# Swapping side chains on a minibinder for a Chloroflexota HMG-CoA reductase

A phenylalanine stands out on a short helix near the target's N terminus, with an isoleucine and a lysine beside it and several loops nearby. The target is hydroxymethylglutaryl-CoA reductase from Chloroflexota, possibly just one domain of it.

Target: MAVIPSFILKKLYVSGSLRNTGEGCQLQIKNTLAPATITGIGPVTIDGREYSPADVIVQRGNESLSAAEASATRPISFDINTVVTITIKNVTLTPGEHHIGLDVTSREAGRLKWDIADSVGG

Starting binder: ETLKEAQYKFFMGLFDMIGKNFKYIDENGKPPSENAITLEELKEFLKILRKSFKKFLKEVKEEEEKEGNQ

Predicted complex (target, then binder):
Amino acid sequence: MAVIPSFILKKLYVSGSLRNTGEGCQLQIKNTLAPATITGIGPVTIDGREYSPADVIVQRGNESLSAAEASATRPISFDINTVVTITIKNVTLTPGEHHIGLDVTSREAGRLKWDIADSVGG
Amino acid sequence: ETLKEAQYKFFMGLFDMIGKNFKYIDENGKPPSENAITLEELKEFLKILRKSFKKFLKEVKEEEEKEGNQ
């Protein structure tokens, strides 16, 4: 049984943050739950299509790293009220609603897999 | 810090968040945020959290009993 249900995890998504940029598309997650240590990030899905963590950039404050670098030996701190920006490189989303699947592993809570939906260009 | 210590702190953080943010739950006179938790969502979350925490405490107790058998 997952410690954090998906309907709670959906609340972390910053509504309206899904957008295209010059680097790709991006979205934001804010930790409103509890301090967490991220030890792995799996593929991001967009409308069912998988994107390797190697093609995903995670930004926290002024720091930026590839999602593929998150590991037990090189974890990402995710403190309460911290906002993380996730960019999927070289992706441009069409206007309208998209479904984004997220898959991360927390030292404290185990594997957290959930999805969100938001619109672009509206 | 051990995995159990980290997990304990994580549970305490969740309980603290619920206590501090309970006022954001009411759907009808409510915070404007889409991120607000409804009362029904809170009830379901608390059920899951209670089960998970009881399982965690049982695991801690079982580990203490193994150490005491030495």
């Amino acid at each position: 049984m997952a410690v954090i249900p998906s309907f709670i995890l959906k609340k972390l998504y910053v509504s309206g943050s899904l957008r295209n940029t010059g680097e790709g598309c991006q979205l934001q997650i804010k930790n409103t739950l509890a301090p967490a240590t991220i030890t792995g990030i799996g593929p991001v899905t967009i409308d069912g299509r998988e994107y390797s963590p190697a093609d995903v950039i995670v930004q926290r404050g002024n720091e930026s790293l590839s999602a593929a670098e998150a590991s037990a030996t090189r974890p990402i701190s995710f403190d309460i009220n911290t906002v993380v920006t996730i960019t999927i490189k070289n992706v441009t989303l069409t206007p309208g609603e998209h479904h984004i699947g997220l898959d991360v592993t927390s030292r404290e809570a185990g594997r957290l897999k959930w999805d969100i939906a938001d619109s672009v260009g509206g | 810090e051990t995995l159990k210590e980290a997990q304990y702190k994580f549970f305490m953080g969740l309980f603290d968040m619920i206590g501090k943010n309970f006022k954001y739950i009411d759907e009808n006179g409510k915070p404007p945020s889409e991120n607000a938790i409804t009362l029904e969502e809170l009830k379901e979350f608390l059920k899951i959290l209670r089960k998970s925490f009881k399982k965690f405490l049982k695991e801690v107790k079982e580990e203490e009993e193994k150490e005491g058998n030495q």

Nothing here is measured: the structures and the effects on binding are all computed predictions.

The binder has 70 residues and presents two helices and their connecting loop to the target. Every swap is on the binder, and each mutant is built from and compared with the baseline, meaning the best design so far.

## Glu41Phe + Lys51Glu

In helix 2, Glu41 lies against target Phe7 and forms a salt bridge with target Lys11, while Lys51 touches target Met1. This pair is expected to hurt binding, and no reliable pose emerges. Phenylalanine cannot pair with lysine's charge, a plausible cost, though the charge reversal at 51 may also matter.

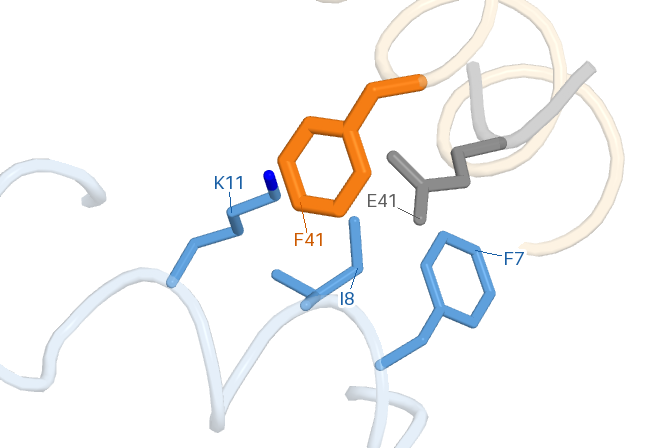
Glu41Phe near target Phe7, Ile8 and Lys11, with the old side chain gray, the new one orange and target residues blue. Only one of the repeated predictions is pictured each time, with dashes for its possible hydrogen bonds; the text follows the consensus of the predictions, so the two can differ.

## Leu3Tyr + Ala6Pro

In helix 1, Leu3 rests on target Arg107 and Ala6 grazes target Glu108. The swaps are expected to hurt, leaving the binder's placement uncertain. Proline lacks the backbone NH that a helix needs, so it is the likelier culprit.

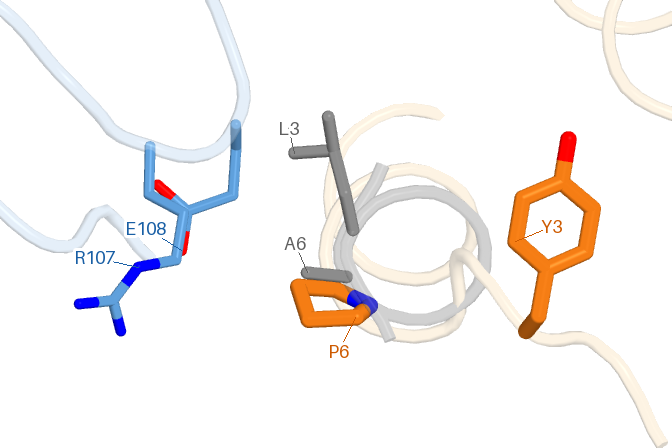
Ala6Pro and Leu3Tyr beside target Arg107 and Glu108.

## Lys4Phe + Ile37Pro

Lys4, in helix 1, has no lasting target contact, and Ile37, in the loop, leans on target Ile8. The mutant is expected to help greatly and becomes the baseline.

Pro37 still meets target Ile8, while Phe4 finds no steady partner. Elsewhere, binder Phe10 gains target Pro35 and binder Phe11 gains target Val3. Binder Leu3 loosens from target Arg107, and the loop loses hydrogen bonds to target Ser15 and Lys11. The binder may be settling in favor of its helix 1 aromatics, but neither swap can be credited alone.

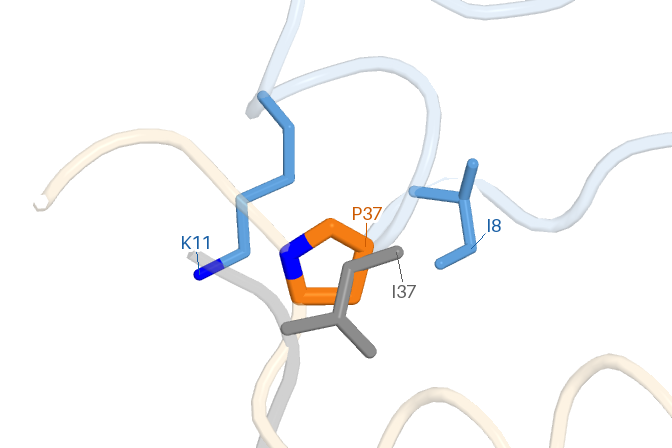
Ile37Pro next to target Ile8 and Lys11.

## Met17Leu + Glu41Val

Met17, in helix 1, covers target Leu33, and Glu41 pairs with target Lys11. Together the swaps are expected to hurt badly, with no dependable complex. Valine gives up the salt bridge, and leucine may lack methionine's flexible reach.

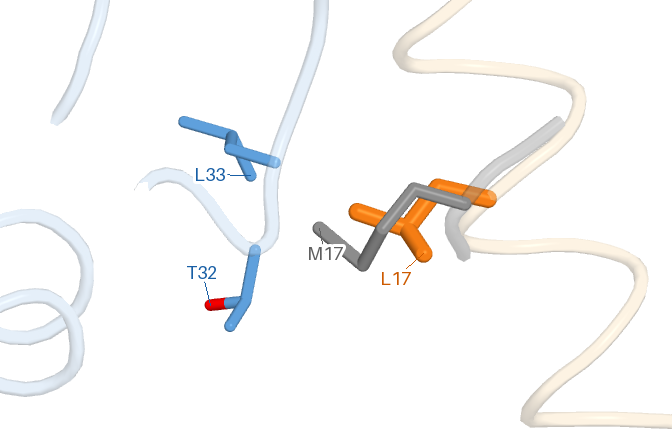
Met17Leu by target Thr32 and Leu33.

## Leu14Val + Glu41Arg + Phe45His + Leu49Ala

Leu14 contacts target Leu33 and Ala34, and Glu41 holds the salt bridge. Phe45 spans target Ile4, Pro5 and Ile8, while Leu49 brushes target Val3. This set is expected to hurt severely, and the pose is unresolved. Arginine would face a like charge, and the other swaps remove nonpolar surface, so several causes are plausible.

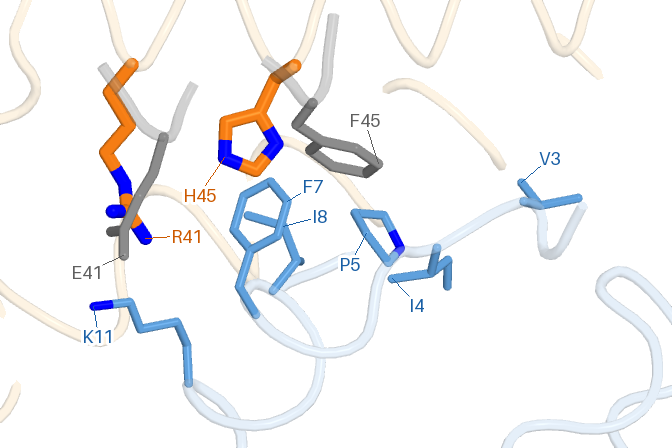
Phe45His and Glu41Arg, overlaid on the baseline pose, near target Ile4, Pro5, Phe7, Ile8 and Lys11.

## Phe10Met + Gly13Tyr + Asn35Tyr + Ala36Gln

Phe10 nestles among target Ile4, Ala34, Pro35, Ala36, Glu108 and Ala109. Gly13 skims target Leu33 and Ala34, and loop residues Asn35 and Ala36 skim target Lys11. The combination is expected to hurt a great deal, and no convincing pose remains. Methionine may fill the ring's space poorly, and tyrosine may crowd a spot where glycine needs almost no room.

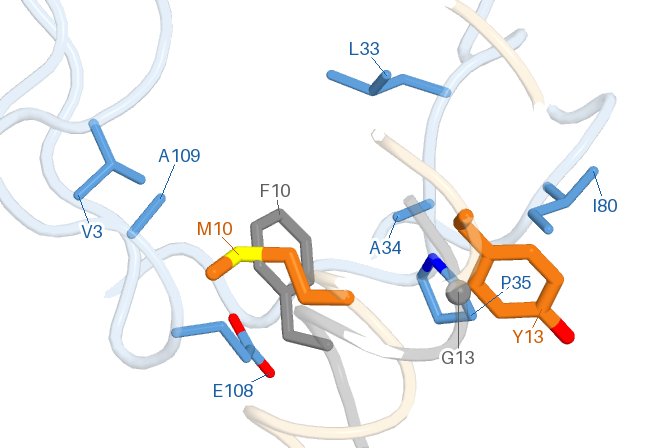
Phe10Met and Gly13Tyr among target Leu33, Ala34, Pro35, Glu108 and Ala109.

## Ala6Tyr + Leu14Tyr + Asn35Glu + Phe45Met

Ala6 lightly touches target Arg107 and Glu108, as Asn35 does target Lys11, Tyr13 and Ser15. Leu14 sits on target Leu33 and Ala34, and Phe45 on target Ile4, Pro5 and Ile8. These swaps are expected to hurt considerably, with no trustworthy docking. Tyrosine may be too bulky at 14, and methionine lacks the flat face of Phe45.

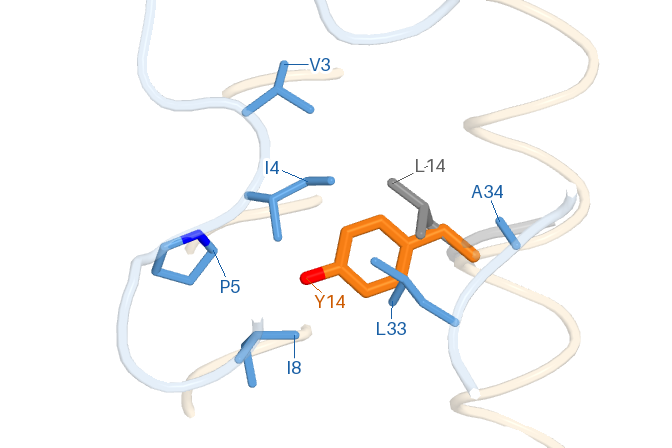
Leu14Tyr near target Ile4, Leu33 and Ala34.

## Lys20Arg + Phe22Met + Pro37Ile + Leu46Asp

Pro37 touches target Ile8, whereas Lys20 and Phe22 in helix 1 and Leu46 in helix 2 have no steady target partner. The mutant is expected to help, and all four swaps enter the baseline.

The restored Ile37 reaches target Lys11 as well as Ile8. Arg20 just grazes target Ile80, Met22 and Asp46 make no lasting contact, and binder Phe11 shifts from target Val3 to Ala2. Broader coverage at 37 may contribute, though it is not isolated. Proline there appears dispensable.

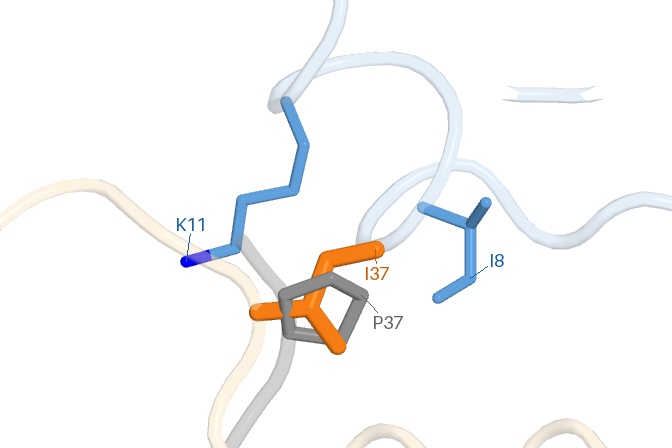
Pro37Ile against target Ile8 and Lys11.

## Gly19Tyr + Ile37Leu

Gly19, in helix 1, has no regular target contact, and Ile37 bridges target Ile8 and Lys11. The pair is expected to make little difference, so the baseline stays. Leu37 keeps both partners and Tyr19 gains none, while binder Ile48 loses target Phe7. A similarly sized aliphatic side chain seems to serve at 37.

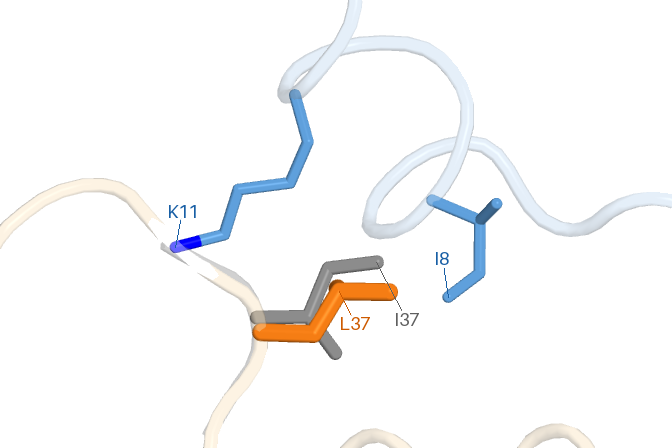
Ile37Leu alongside target Ile8 and Lys11.

## Phe11Trp + Leu14Pro

Phe11 lies over target Met1 and Ala2, and Leu14 over target Ile4, Leu33 and Ala34. This mutant is expected to hurt heavily and has no credible pose. A mid-helix proline probably distorts the binding face, obscuring whether tryptophan could fit.

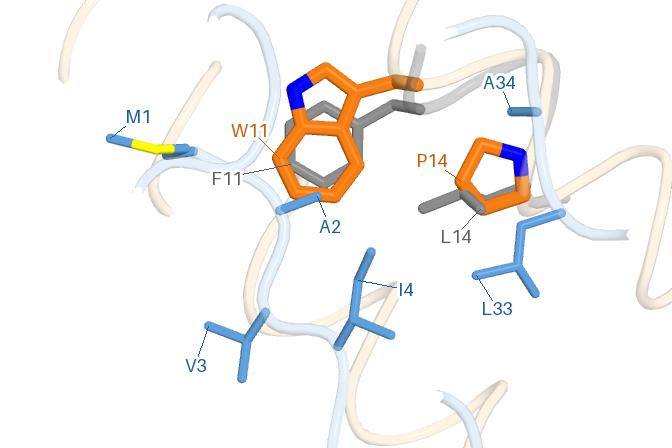
Leu14Pro and Phe11Trp, overlaid on the baseline pose, near target Met1, Ala2, Ile4, Leu33 and Ala34.

## Leu3Glu + Gln7His + Phe11Thr + Asn35Asp

Leu3 brushes target Arg107, Gln7 rests on target Glu108, Phe11 covers target Met1 and Ala2, and Asn35 skims target Lys11 and Ser15. The set is expected to hurt.

His7 meets target Met1 and hydrogen-bonds to the backbone of target Glu108, and Asp35 keeps its light contacts. Glu3 and Thr11 have no steady partners, however. The new hydrogen bond may not repay the loss of the ring.

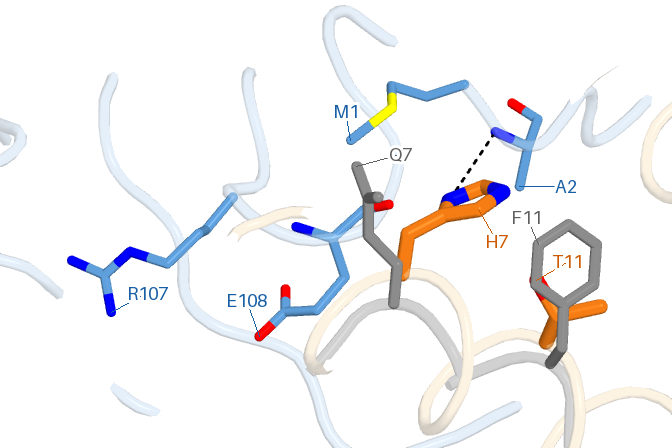
Gln7His and Phe11Thr near target Met1, Ala2, Arg107 and Glu108.

## Glu1Gln + Phe11Gln + Arg20Trp + Phe45Leu

Glu1 and Arg20 graze target Arg107 and Ile80, respectively. Phe11 covers target Met1 and Ala2, and Phe45 covers target Ile4, Pro5 and Ile8. Here the swaps are expected to hurt.

Gln11 keeps only target Ala2, Leu45 loses target Ile4, and Gln1 and Trp20 make no stable contact. Binder Ile48 also lets go of target Phe7. Replacing both rings likely leaves the target's nonpolar N terminus less well covered.

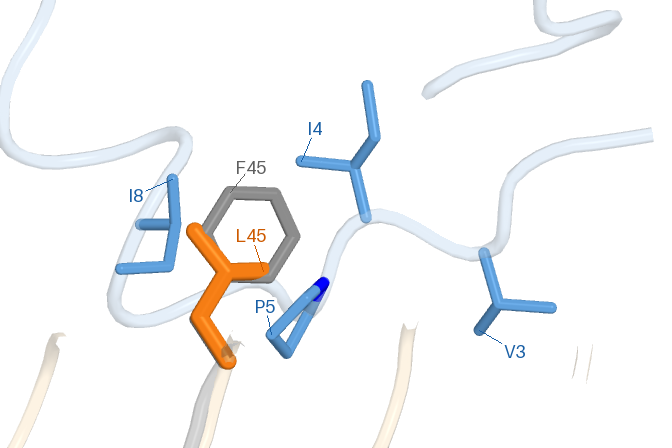
Phe45Leu over target Val3, Ile4, Pro5 and Ile8.

## Ile37Asp + Glu41Ile

Ile37 and Glu41 together engage target Phe7, Ile8 and Lys11. Exchanging their chemistries is expected to hurt sharply, and the binder finds no well-defined position. An acid at 37 apparently cannot stand in for one at 41, perhaps because it places charge against target Ile8.

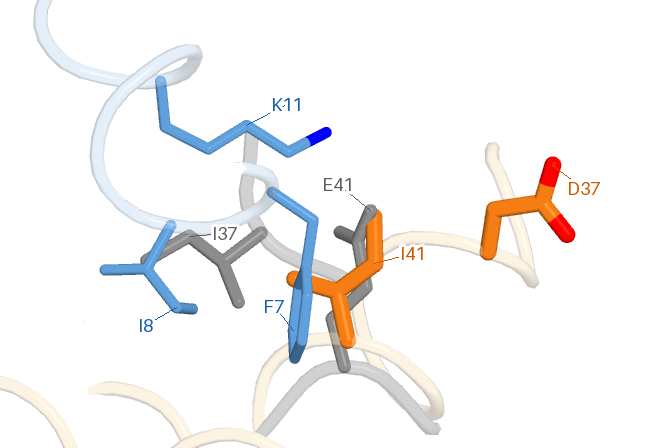
Glu41Ile and Ile37Asp, overlaid on the baseline pose, by target Phe7, Ile8 and Lys11.

## Phe10Ile + Ile37Asn

Phe10 contacts target Ala2, Ile4, Ala34, Pro35, Glu108 and Ala109, and Ile37 contacts target Ile8 and Lys11. The two swaps are expected to hurt substantially.

Ile10 retains only target Ala34 and Glu108, and Asn37 only target Lys11. Binder Met17 loses target Leu33, although binder Gln7 gains a hydrogen bond to the backbone of target Glu108. Nonpolar contact shrinks in separate places, which probably accounts for the drop.

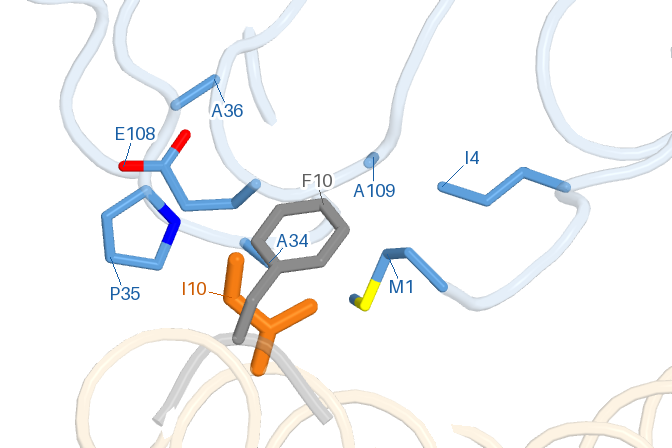
Phe10Ile among target Ile4, Ala34, Pro35, Glu108 and Ala109.

## Phe10Asn + Phe11Val + Met17Gln + Ile48Tyr

Phe10 and Phe11 cover the target's N terminus and neighboring loops, Met17 touches target Leu33, and Ile48 touches target Val3, Pro5 and Phe7. This mutant is expected to hurt markedly, with no secure pose. Helix 1 loses much of its hydrophobic face, a likely cause that leaves tyrosine's effect at 48 unknown.

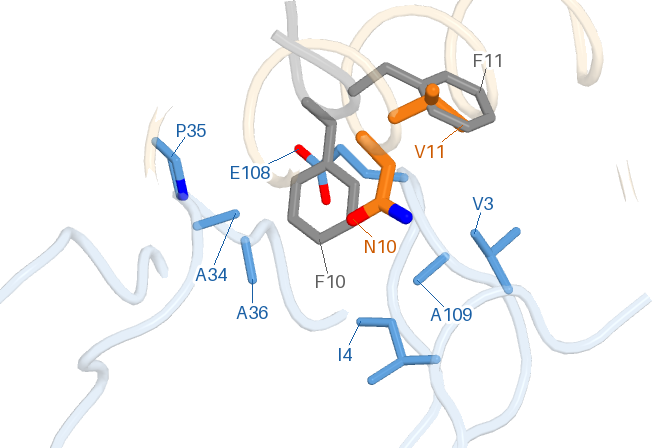
Phe10Asn and Phe11Val near target Val3, Ile4, Ala34, Pro35 and Glu108.

## Phe11Met + Met17His + Glu41Leu + Glu59Arg

Phe11 meets target Met1 and Ala2, Met17 meets target Leu33, and Glu41 pairs with target Lys11. Glu59, late in helix 2, brushes target Met1. The changes are expected to hurt badly, and the complex is undetermined. The salt bridge is again impossible, and polar histidine may suit target Leu33 poorly.

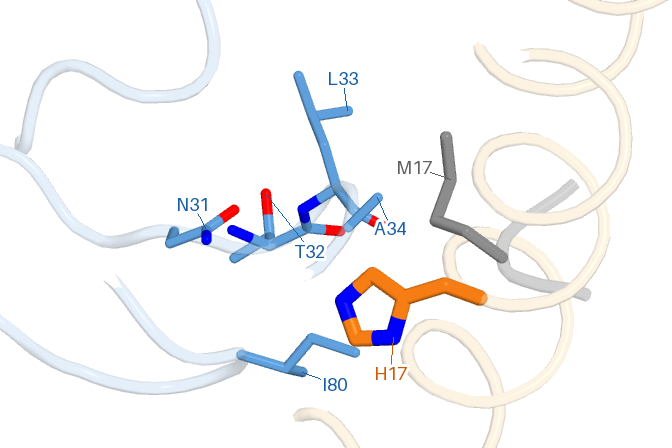
Met17His beside target Thr32, Leu33, Ala34 and Ile80.

## Leu14Ala + Asn35Lys + Ile37Met + Phe56Tyr

Leu14 fits against target Ile4, Leu33 and Ala34, and Ile37 against target Ile8 and Lys11. Asn35 skims target Lys11 and Ser15, and Phe56, in helix 2, skims target Met1. The set is expected to hurt greatly.

Lys35 hydrogen-bonds to target Ser15, Met37 keeps both partners, and Tyr56 has none. Ala14 only grazes target Leu33 and Ala34. Binder Phe10 loses target Pro35, and binder Phe11 loses target Met1 and Ala2. The gap left at 14 may unsettle the neighboring rings.

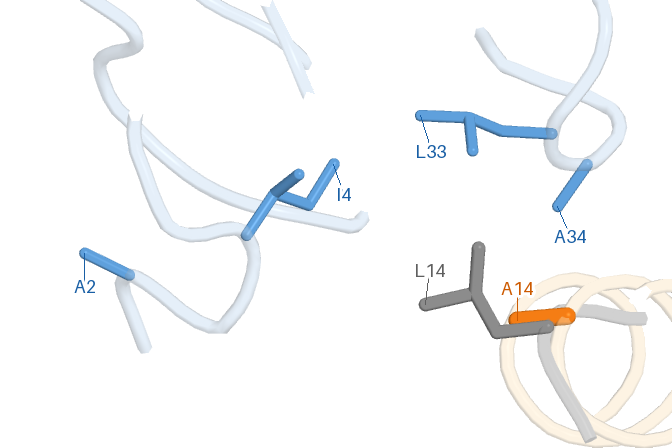
Leu14Ala facing target Ala2, Ile4, Leu33 and Ala34.

## What this target wants from a binder

The best design carries Lys4Phe + Lys20Arg + Phe22Met + Leu46Asp, with position 37 back at isoleucine. It is predicted to bind far better than the start, through a confidently modelled interface. None of these four side chains makes a firm target contact, so contacts alone do not explain the gain.

Final binder: ETLFEAQYKFFMGLFDMIGRNMKYIDENGKPPSENAITLEELKEFDKILRKSFKKFLKEVKEEEEKEGNQ

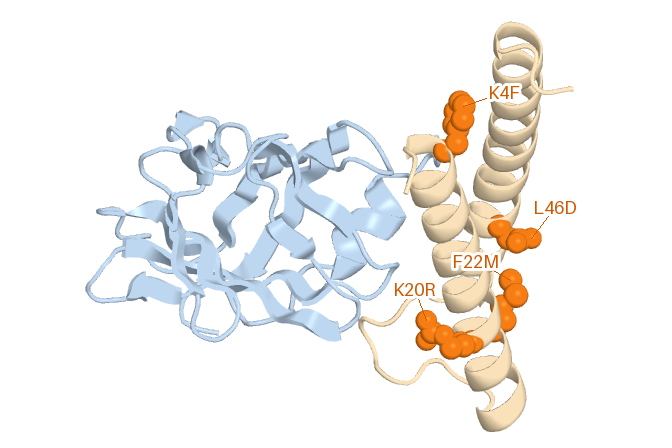
The final complex, with the target pale blue, the binder pale orange and side chains that differ from the start as orange spheres.

The predictions favor a broad hydrophobic face, although every mutant combines swaps, so individual preferences are inferences. On binder helix 1, that means phenylalanine at 10 between the target's N terminus and the loops bearing Pro35 and Glu108, and another at 11 over target Met1 and Ala2. Leucine at 14 and methionine at 17 cover target Leu33.

In the loop, they favor isoleucine or leucine at 37 against target Ile8 and Lys11. On helix 2, they favor glutamate at 41 to pair with target Lys11, phenylalanine at 45 over target Ile4, Pro5 and Ile8, and the original Ile48 beside target Pro5. Binder Gln7, Glu44 and Ser52 round out the interface, the last by hydrogen-bonding to the backbone of target Val3.

The predictions argue against proline inside helix 1, smaller or polar residues at the hydrophobic positions, and losing the acid at 41. They also give little support to trading nonpolar coverage for a hydrogen bond at the rim.